# A nanobody at the helix and loop surface of an NAD(P)H dehydrogenase

The target is an NAD(P)H dehydrogenase (quinone) from Alphaproteobacteria: MNVLLIFAHPEPQSFTGALLDRAKAVLEADGHNYEVSDLYGEKFDPVADRRDFKTVADPDYFSFQTEQALAEEQDGFAEDIRREQARVTRAELIVFLFPLWWGGPPAIVKGWFDRVMSYGFGYVDGARYDRGLFRGRFAMTCIPTGGTPERFSKGSTYGPIETVLWPFQHCAIRYTGLTLLDDFIAYATPRVDQVQREVYLEQWATHLRAGLAQAEAELQPIEIRRGAISTRPLQFEPQAVIE

The starting binder is a nanobody (VHH): QVQLQESGGGLVQAGGSLRLSCAASGNFSRLFEMGWYRQAPGKERELVASIIRYGVADYADSVKGRFTISRDNAKNTVYLQMNSLKPEDTAVYYCAAMTLLKALLNGMNLAKADYWGQGTQVTVSS

Modelled complex:
């Protein structure tokens, strides 16, 4: 499979970084192709504004969706956005690796969604969720957190983990049509010893392999949507469909 | 700057099948949503099916399960496979298309498309 790893941590030696390294090892051992978007390491700009575009639909009034629509039509996105869109287009599975900060992903992950999953590429009106533009492709989240499982129980400090993750997992990821595979959550990571850290890494490897197996079994042939996309090699150009 | 050319219409007996094609020429890379309308004598034009660049399709209730819209983006061509045809399907079938910017501004309403074909006649005899 072709996998895109979206990595969001400023410290490569963090536990999030260790989860990334284990994901790479699994993918290499099992003969998968992958790319890494190291958001912090690549200094990805999280701020959506006119710098996103080489094209201009309206120079006097900035309508973000309108500018995105024109950029999609005319290949008018800034190079960093075009690069990430190419990575997304090649991907059959997108794995997001990030710590839980302030009840969500780090801001740079949200900014990646804002700028990369643009109107006409990531979503359009009338095509959401099970009708979304990325249906038949997959996502997974891999999330270390400082909180214990008990703090994420109903009626406890943070509430249910699924509620905390809802805005990103449901309102962003699933909205695009990506099938979200079971998440991996590593609880209390600053508080566990090295033995438990190694257990988490092995559990993550097993979890990722299970997700890859599910995605391979359920991957929709590009032929159903053949007007658009070849998985190899992609340049943002649609591939022919022969009927 | 975009021209749409329909083909594949004709006469067929009830229960039969036809395949319509609509080829776009000109700035075809800018076409996002394409689809088919039909108009029977004395009736208003109605949506039959539409499809966007990424293959998301919509159908009129009257044709669901019988008609399939598909798209070849490399050839900028949309197809309508019409199976289990009924006399009520007799109409002139028109191809329509619009760009992504127009789709945004019109809320994906293909009735407001800027590009229309000349139409192709489909006649279903009982």
């Amino acid at each position: 499979m072709n996998v895109l790893l979206i990595f969001a941590h400023p410290e490569p030696q963090s536990f999030t970084g260790a989860l990334l390294d284990r994901a790479k090892a699994v993918l290499e051992a099992d003969g998968h192709n992958y790319e890494v978007s190291d958001l912090y390491g690549e200094k990805f700009d999280p701020v959506a504004d006119r710098r996103d575009f080489k094209t201009v639909a309206d120079p006097d009034y900035f309508s973000f969706q309108t500018e995105q629509a024109l950029a999609e039509e005319q290949d008018g996105f800034a190079e960093d956005i075009r690069r990430e869109q190419a990575r997304v287009t090649r991907a059959e599975l997108i794995v997001f690796l990030f710590p839980l900060w302030w009840g969500g992903p780090p801001a740079i992950v949200k900014g990646w969604f804002d700028r990369v999953m643009s109107y006409g590429f990531g979503y359009v009106d009338g095509a959401r969720y099970d009708r979304g533009l990325f249906r038949g492709r997959f996502a997974m989240t891999c999330i270390p957190t400082g909180g214990t499982p008990e703090r994420f129980s109903k009626g406890s400090t943070y509430g249910p983990i699924e509620t905390v993750l809802w805005p990103f997992q449901h309102c962003a990821i699933r909205y695009t049509g990506l099938t979200l595979l079971d998440d991996f959550i590593a609880y209390a990571t600053p508080r566990v010893d090295q033995v438990q850290r190694e257990v988490y890494l092995e559990q993550w490897a097993t979890h990722l392999r299970a997700g890859l197996a599910q995605a391979e079994a359920e991957l929709q042939p590009i032929e159903i949507r053949r007007g658009a996309i070849s998985t190899r090699p992609l340049q943002f150009e649609p591939q022919a469909v022969i009927e | 700057q975009v021209q749409l050319q329909e083909s594949g219409g004709g006469l067929v007996q009830a229960g039969g099948s036809l395949r319509l094609s609509c080829a776009a020429s000109g700035n075809f890379s800018r076409l996002f949503e394409m689809g088919w309308y039909r108009q029977a004598p004395g009736k208003e034009r109605e949506l039959v099916a539409s499809i966007i660049r990424y293959g998301v399709a919509d159908y009129a209730d009257s044709v669901k399960g019988r008609f399939t819209i598909s798209r070849d983006n490399a050839k900028n061509t949309v197809y309508l496979q019409m199976n289990s045809l009924k006399p009520e399907d007799t109409a002139v079938y028109y191809c329509a298309a619009m760009t992504l910017l127009k789709a945004l501004l019109n809320g994906m309403n293909l009735a407001k498309a800027d590009y229309w074909g000349q139409g192709t006649q489909v006649t279903v005899s009982s």

The site combines a target helix, bearing Q65, T66, A69 and the acidic pair E72 and E73, with loops running from Y119 to R135. At the outset, the binder's CDR3 lays L100, L101 and L104 along the helix. In CDR1, F32 rests on target V124, while in CDR2, R53 and D58 form salt bridges with target E72 and R131. Residues are numbered sequentially along each chain, without an antibody numbering scheme. All structures and binding effects described here come from computation rather than measurement.

## CDR1 and CDR2 against the target loops

The F32L/I52L mutant is predicted to bind much less avidly than the starting design. No reliable pose emerges for it. I52 only grazes target V124, A127 and L133, whereas F32 packs against V124. Losing that flat aromatic surface may be the greater cost, although the pair does not separate the two effects.

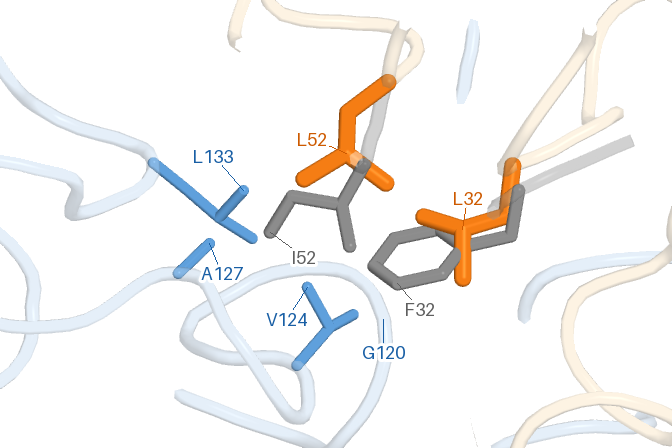
F32L and I52L near target G120, V124, A127 and L133, with old side chains gray, new ones orange and target residues blue. Only one of the repeated predictions is pictured each time, with dashes for its possible hydrogen bonds; some don't hold up in repeat predictions, and the text doesn't count them.

With R53S and Y54H, the modelled interaction benefits, and this becomes the best design so far. S53 gives up the salt bridge to target E72 for a hydrogen bond to the backbone of R225. H54 keeps tyrosine's bond to the target G120 backbone and its packing on L133, and also meets R225. The pose shifts, bringing binder F28 against target S230. Smaller polar side chains may let CDR2 settle more comfortably.

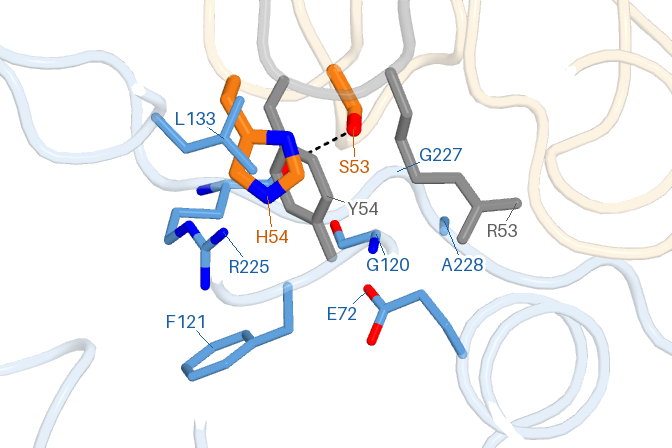
R53S and Y54H beside target E72, G120, L133 and R225.

## The helix and the C-terminal segment

Variant I52F/L104A is classed as affinity-preserving in the prediction and is not kept. F52 reaches target G126 and A127, where a small residue and a glycine offer a ring close approach to the backbone. A104 still touches target Q65 and Y119, suggesting that leucine's length is dispensable. The shifted pose loses binder F28's contacts with target S230, perhaps offsetting any gain.

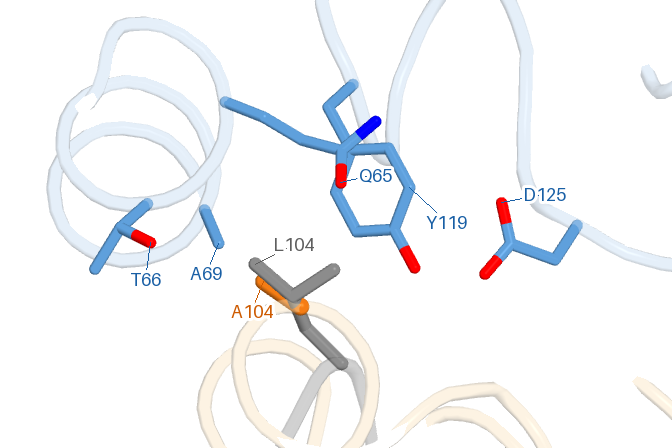
L104A beside target Q65, T66, A69 and Y119.

Carrying R30G, I52F and L104A, the binder is expected to bind like the best design so far, which stands. R30 forms salt bridges with target E72 and D75 and packs along R226, G227 and I229; glycine barely reaches E73. Since the other two substitutions are neutral as a pair, this network seems to add little here. Repulsion from target R226 may counter its attractions.

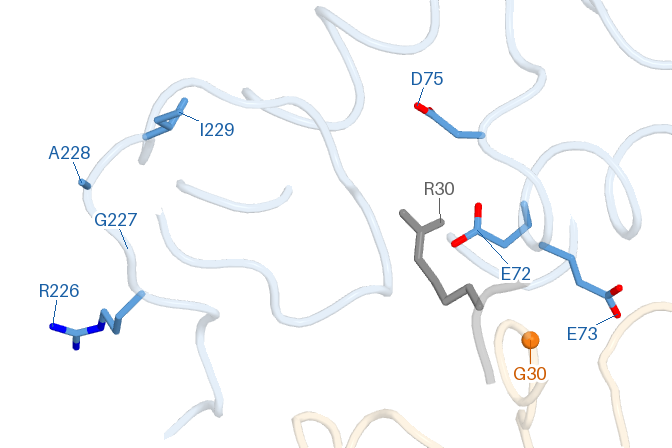
R30G near target E72, E73, D75, R226 and I229.

The N27A/S53A/Y115L mutant should bind about as well as the best design so far, and it is set aside. Binder N27 merely brushes target S230 to R232, and position 115 has no lasting contact with either side chain. A53 loses the hydrogen bond to the target R225 backbone, so that bond appears inessential.

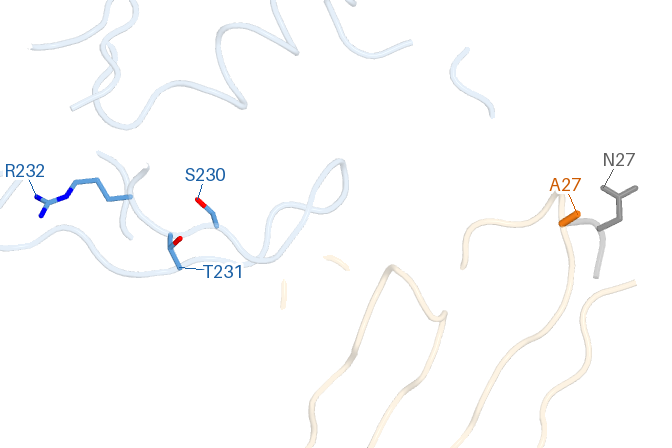
N27A near target S230, T231 and R232.

The predicted interaction between the target and the R30Y/S53N/L100Y variant suffers. Y30 packs on target R225 and R226 but cannot retain arginine's salt bridges, while N53 keeps the backbone bond to R225. Y100 stays on the target helix and G120 but loses Y119. Given the tolerance already seen at positions 30 and 53, a plausible cause is that tyrosine fits leucine's place poorly.

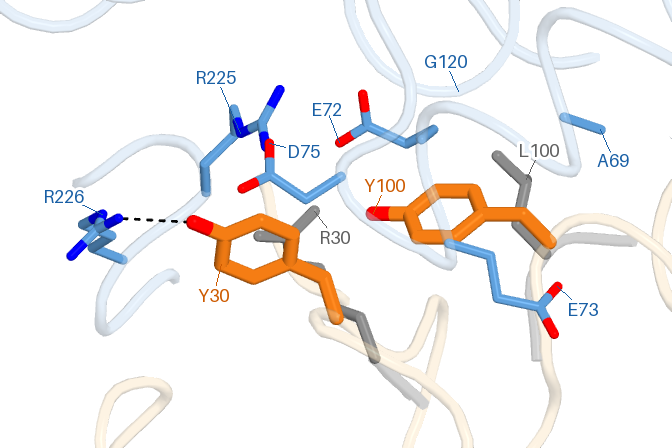
R30Y and L100Y among target A69, E72, E73, G120, R225 and R226.

## CDR2 and the flanking positions

Variant E33N/H54R is predicted to be affinity-lowering. It has no dependable pose. Binder E33 makes no persistent target contact, but H54 bonds to the target G120 backbone and lies against L133 and R225. A long, positive side chain beside a target arginine could be unfavorable, though this remains an inference.

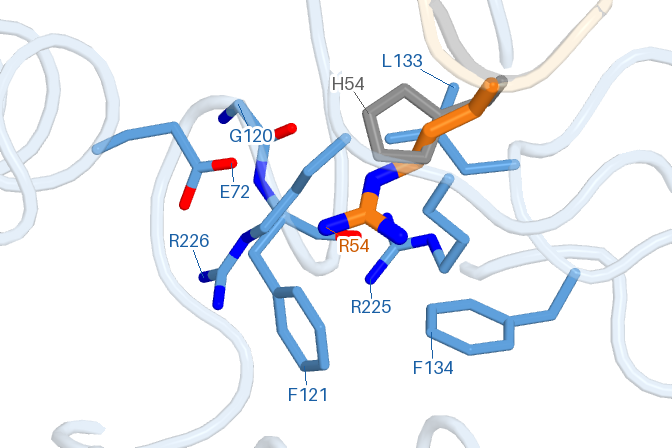
H54R, laid onto the earlier design's pose, near target G120, L133, R225 and R226.

With R30G and N106S, the binder is computed to bind much like the best design so far, which again stands. Position 106 stays clear of the target. The R30 network disappears, while in the shifted pose binder T99 and the L100 backbone gain hydrogen bonds to target E73, possibly compensating.

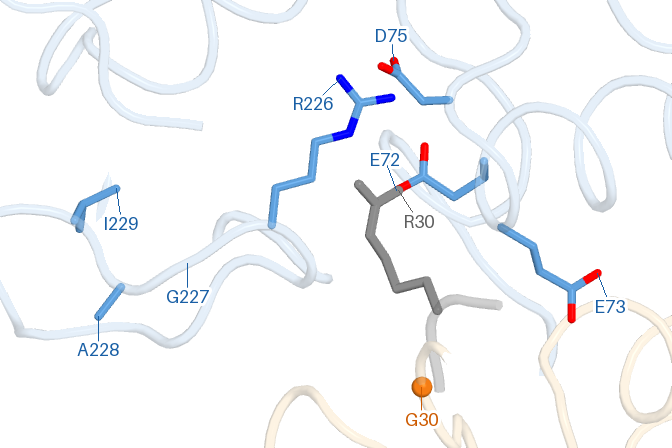
R30G beside target E72, E73, D75 and R226.

The I52F/S53P/L105I mutant should bind the target more avidly than the best design so far, and takes its place. F52 covers target G126 and A127, P53 packs on R225 instead of hydrogen bonding to it, and I105 makes no lasting contact. Binder H54 moves its hydrogen bond from the target G120 backbone to that of R131, and V56 gains packing on R131 and R135. Proline may stiffen CDR2 in a shape that suits this loop, but none of the three substitutions is tested alone.

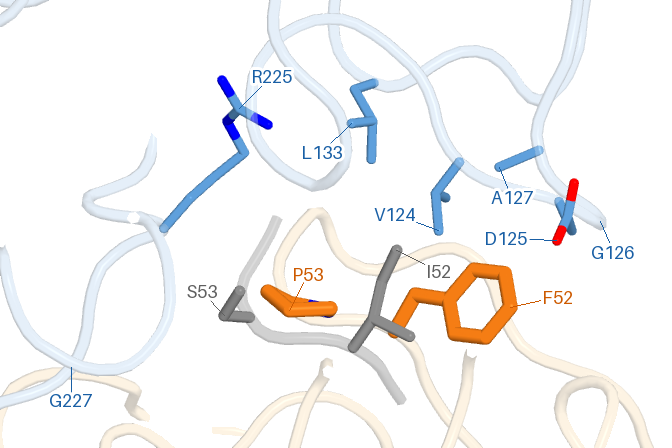
I52F and S53P near target V124, G126, A127, L133 and R225.

## CDR3 and its neighbors

For the R30G/K102R variant, the modelled interaction suffers greatly. G30 gives up hydrogen bonds to target E72 and G227 and the salt bridge to D75, and the pose shifts. Neither lysine nor arginine at 102 holds a target contact. R30G is tolerated in the earlier background, so either R30 now matters more or K102R does indirect harm.

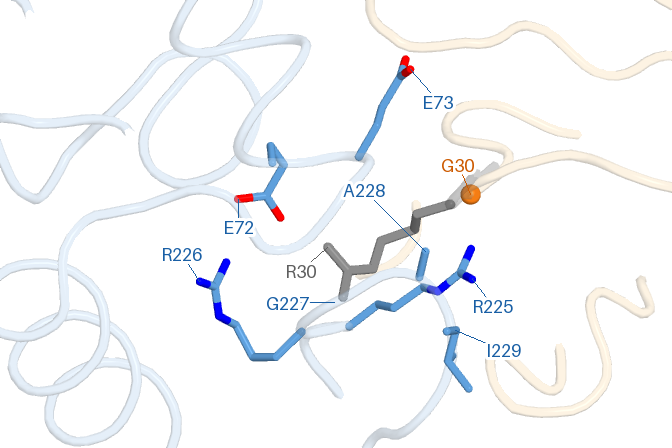
R30G near target E72, E73, R225, R226 and I229.

Variant K102R/L104A is classed as strongly affinity-lowering in the prediction. A104 retains target Q65 and Y119, while the pose moves and binder F28 and S29 lose contacts with target S230, E73 and Q74. K102R is common to this design and the previous one, which makes it the likelier cause despite its conserved charge. Its contacts offer no explanation.

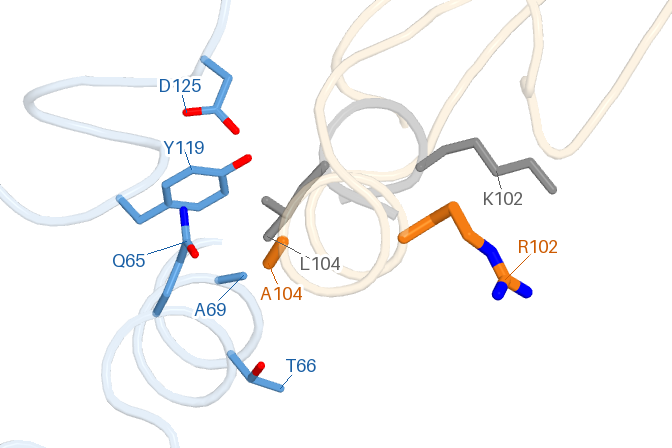
K102R and L104A, with target Q65, T66, A69, Y119 and D125.

## The R131 loop and the helix face

Carrying H54W and A57W, the binder is expected to bind far worse than the best design so far. The model finds no convincing placement. H54 bonds to the backbone of target R131 and G132, and A57 just reaches R131. Two bulky indoles may crowd this loop and disrupt the histidine's hydrogen bonding.

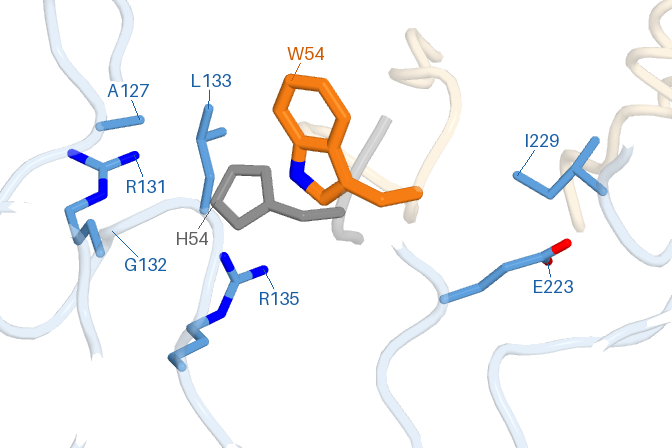
H54W near target A127, R131, G132, L133 and R135.

The E33N/M98Q/L104A mutant is predicted to bind more avidly than the best design so far, and replaces it. Positions 33 and 98 have no sustained target contact before or after, and A104 preserves the packing on target Q65 and Y119. As the pose shifts, binder H54 gains target R135, and L100 packs on E73 and bonds to it through its own backbone. The benefit may arise indirectly from loop shape, with no single substitution clearly responsible.

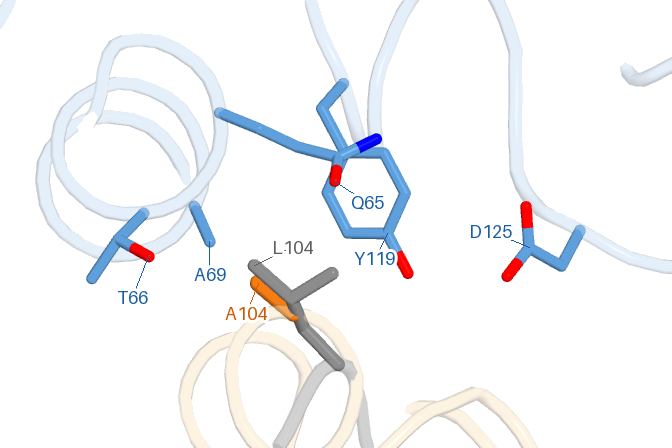
L104A against target Q65, T66, A69 and Y119.

With F52I, P53S and A104V, the predicted interaction suffers severely. I52 only skims the target loop that phenylalanine covers, and neither residue at 53 keeps a steady contact. V104 adds target T66 and A69, but in the shifted pose binder H54 loses R135 and both backbone bonds to R131 and G132. Extra helix contact seems a poor exchange for a well-seated CDR2.

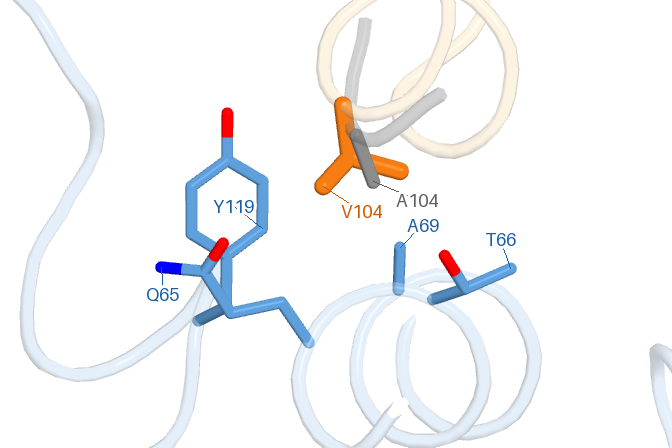
A104V against target Q65, T66, A69 and Y119.

Variant S29K/H54V/V56I is computed to be affinity-lowering. K29 packs on target E73 without forming a salt bridge, and I56 trades target R135 for L133. V54 still touches L133, but its hydrocarbon side chain cannot replace histidine's hydrogen bonds to the target backbone. That loss is a likely contributor.

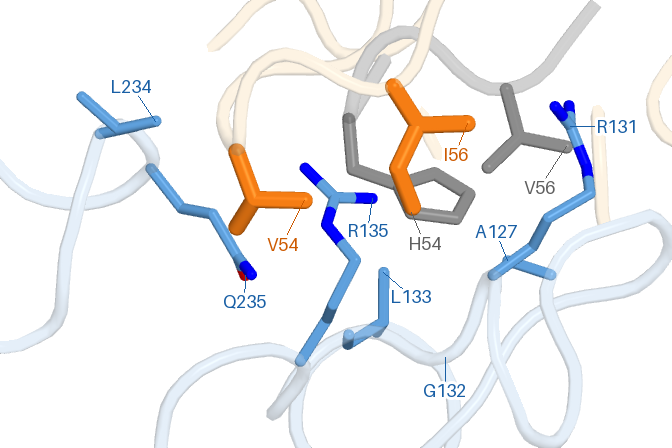
H54V and V56I near target R131, G132, L133 and R135.

## The patch around V124

Bearing R30K and F32S, the binder is expected to bind worse than the best design so far. R30 by now only grazes the target helix; K30 makes a salt bridge with E72 but also approaches the positive R232. S32 loses the packing on target V124. Although binder F52 picks up V124, it may not replace the cover that F32 provides.

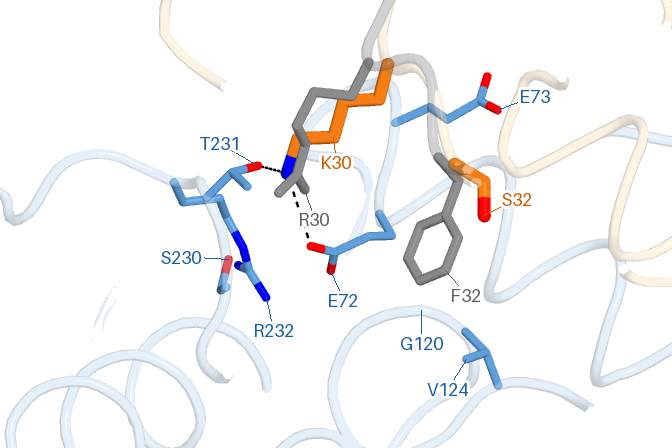
R30K and F32S near target E72, E73, V124 and R232.

The F32L/V56Y mutant should bind far less avidly than the best design so far. Its pose cannot be established with confidence. Leucine removes the ring that lies on target V124, and tyrosine may be too large where V56 meets R131 and R135. Every design that replaces F32 fares worse, although each also carries another substitution.

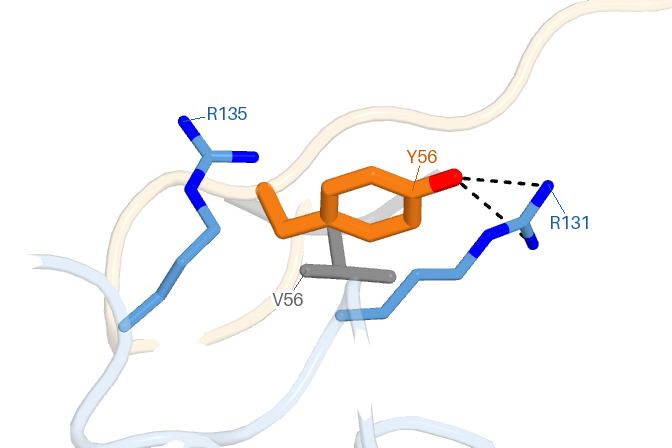
V56Y beside target R131 and R135.

## What the target favors

The best design overall is the one reached with E33N/M98Q/L104A, which also inherits I52F, R53P (by way of serine), Y54H and L105I. It is predicted to bind far better than the start, with moderate confidence in the modelled interface.

Its sequence is: QVQLQESGGGLVQAGGSLRLSCAASGNFSRLFNMGWYRQAPGKERELVASIFPHGVADYADSVKGRFTISRDNAKNTVYLQMNSLKPEDTAVYYCAAQTLLKAAINGMNLAKADYWGQGTQVTVSS

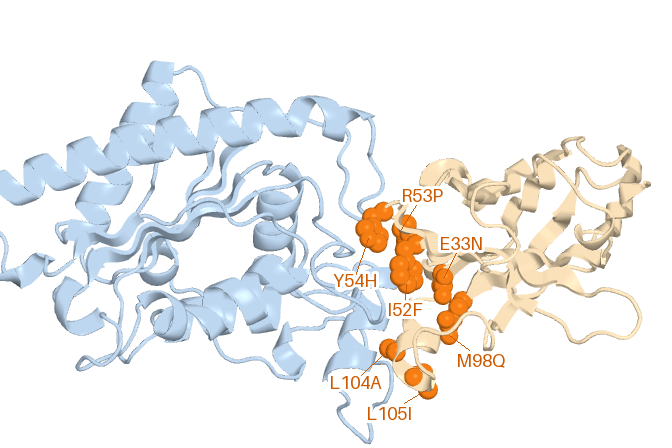
The final complex, with the target pale blue, the binder pale orange and side chains that differ from the start as orange spheres.

On the target loops, the predictions favor aromatic rings at binder positions 32 and 52, covering target V124 and G126/A127 respectively. Position 54 suits histidine, a compact ring that bonds to the backbone of target R131 and G132 while packing on L133 and R135. Binder V56 lies against both target arginines, and D58, never varied, pairs with R131. Proline at 53 accompanies this arrangement and may support it.

On the helix, the predictions favor aliphatic side chains. Binder L100 spans target A69, E72, E73, Y119 and G120, and the backbones of L100 and L101 bond to E73. L101 also meets target L70, I105 meets T66, and alanine suffices at 104. Nearby, binder M108 covers target V124 and D125.

Since the substitutions come in groups, the cautions are provisional. The predictions argue against losing F32, placing arginine, tryptophan or valine at 54, adding large aromatics at 56, 57 or 100, and introducing K102R. Salt bridges to target E72 appear optional, and close packing with hydrogen bonds to the loop backbone seems to count for more.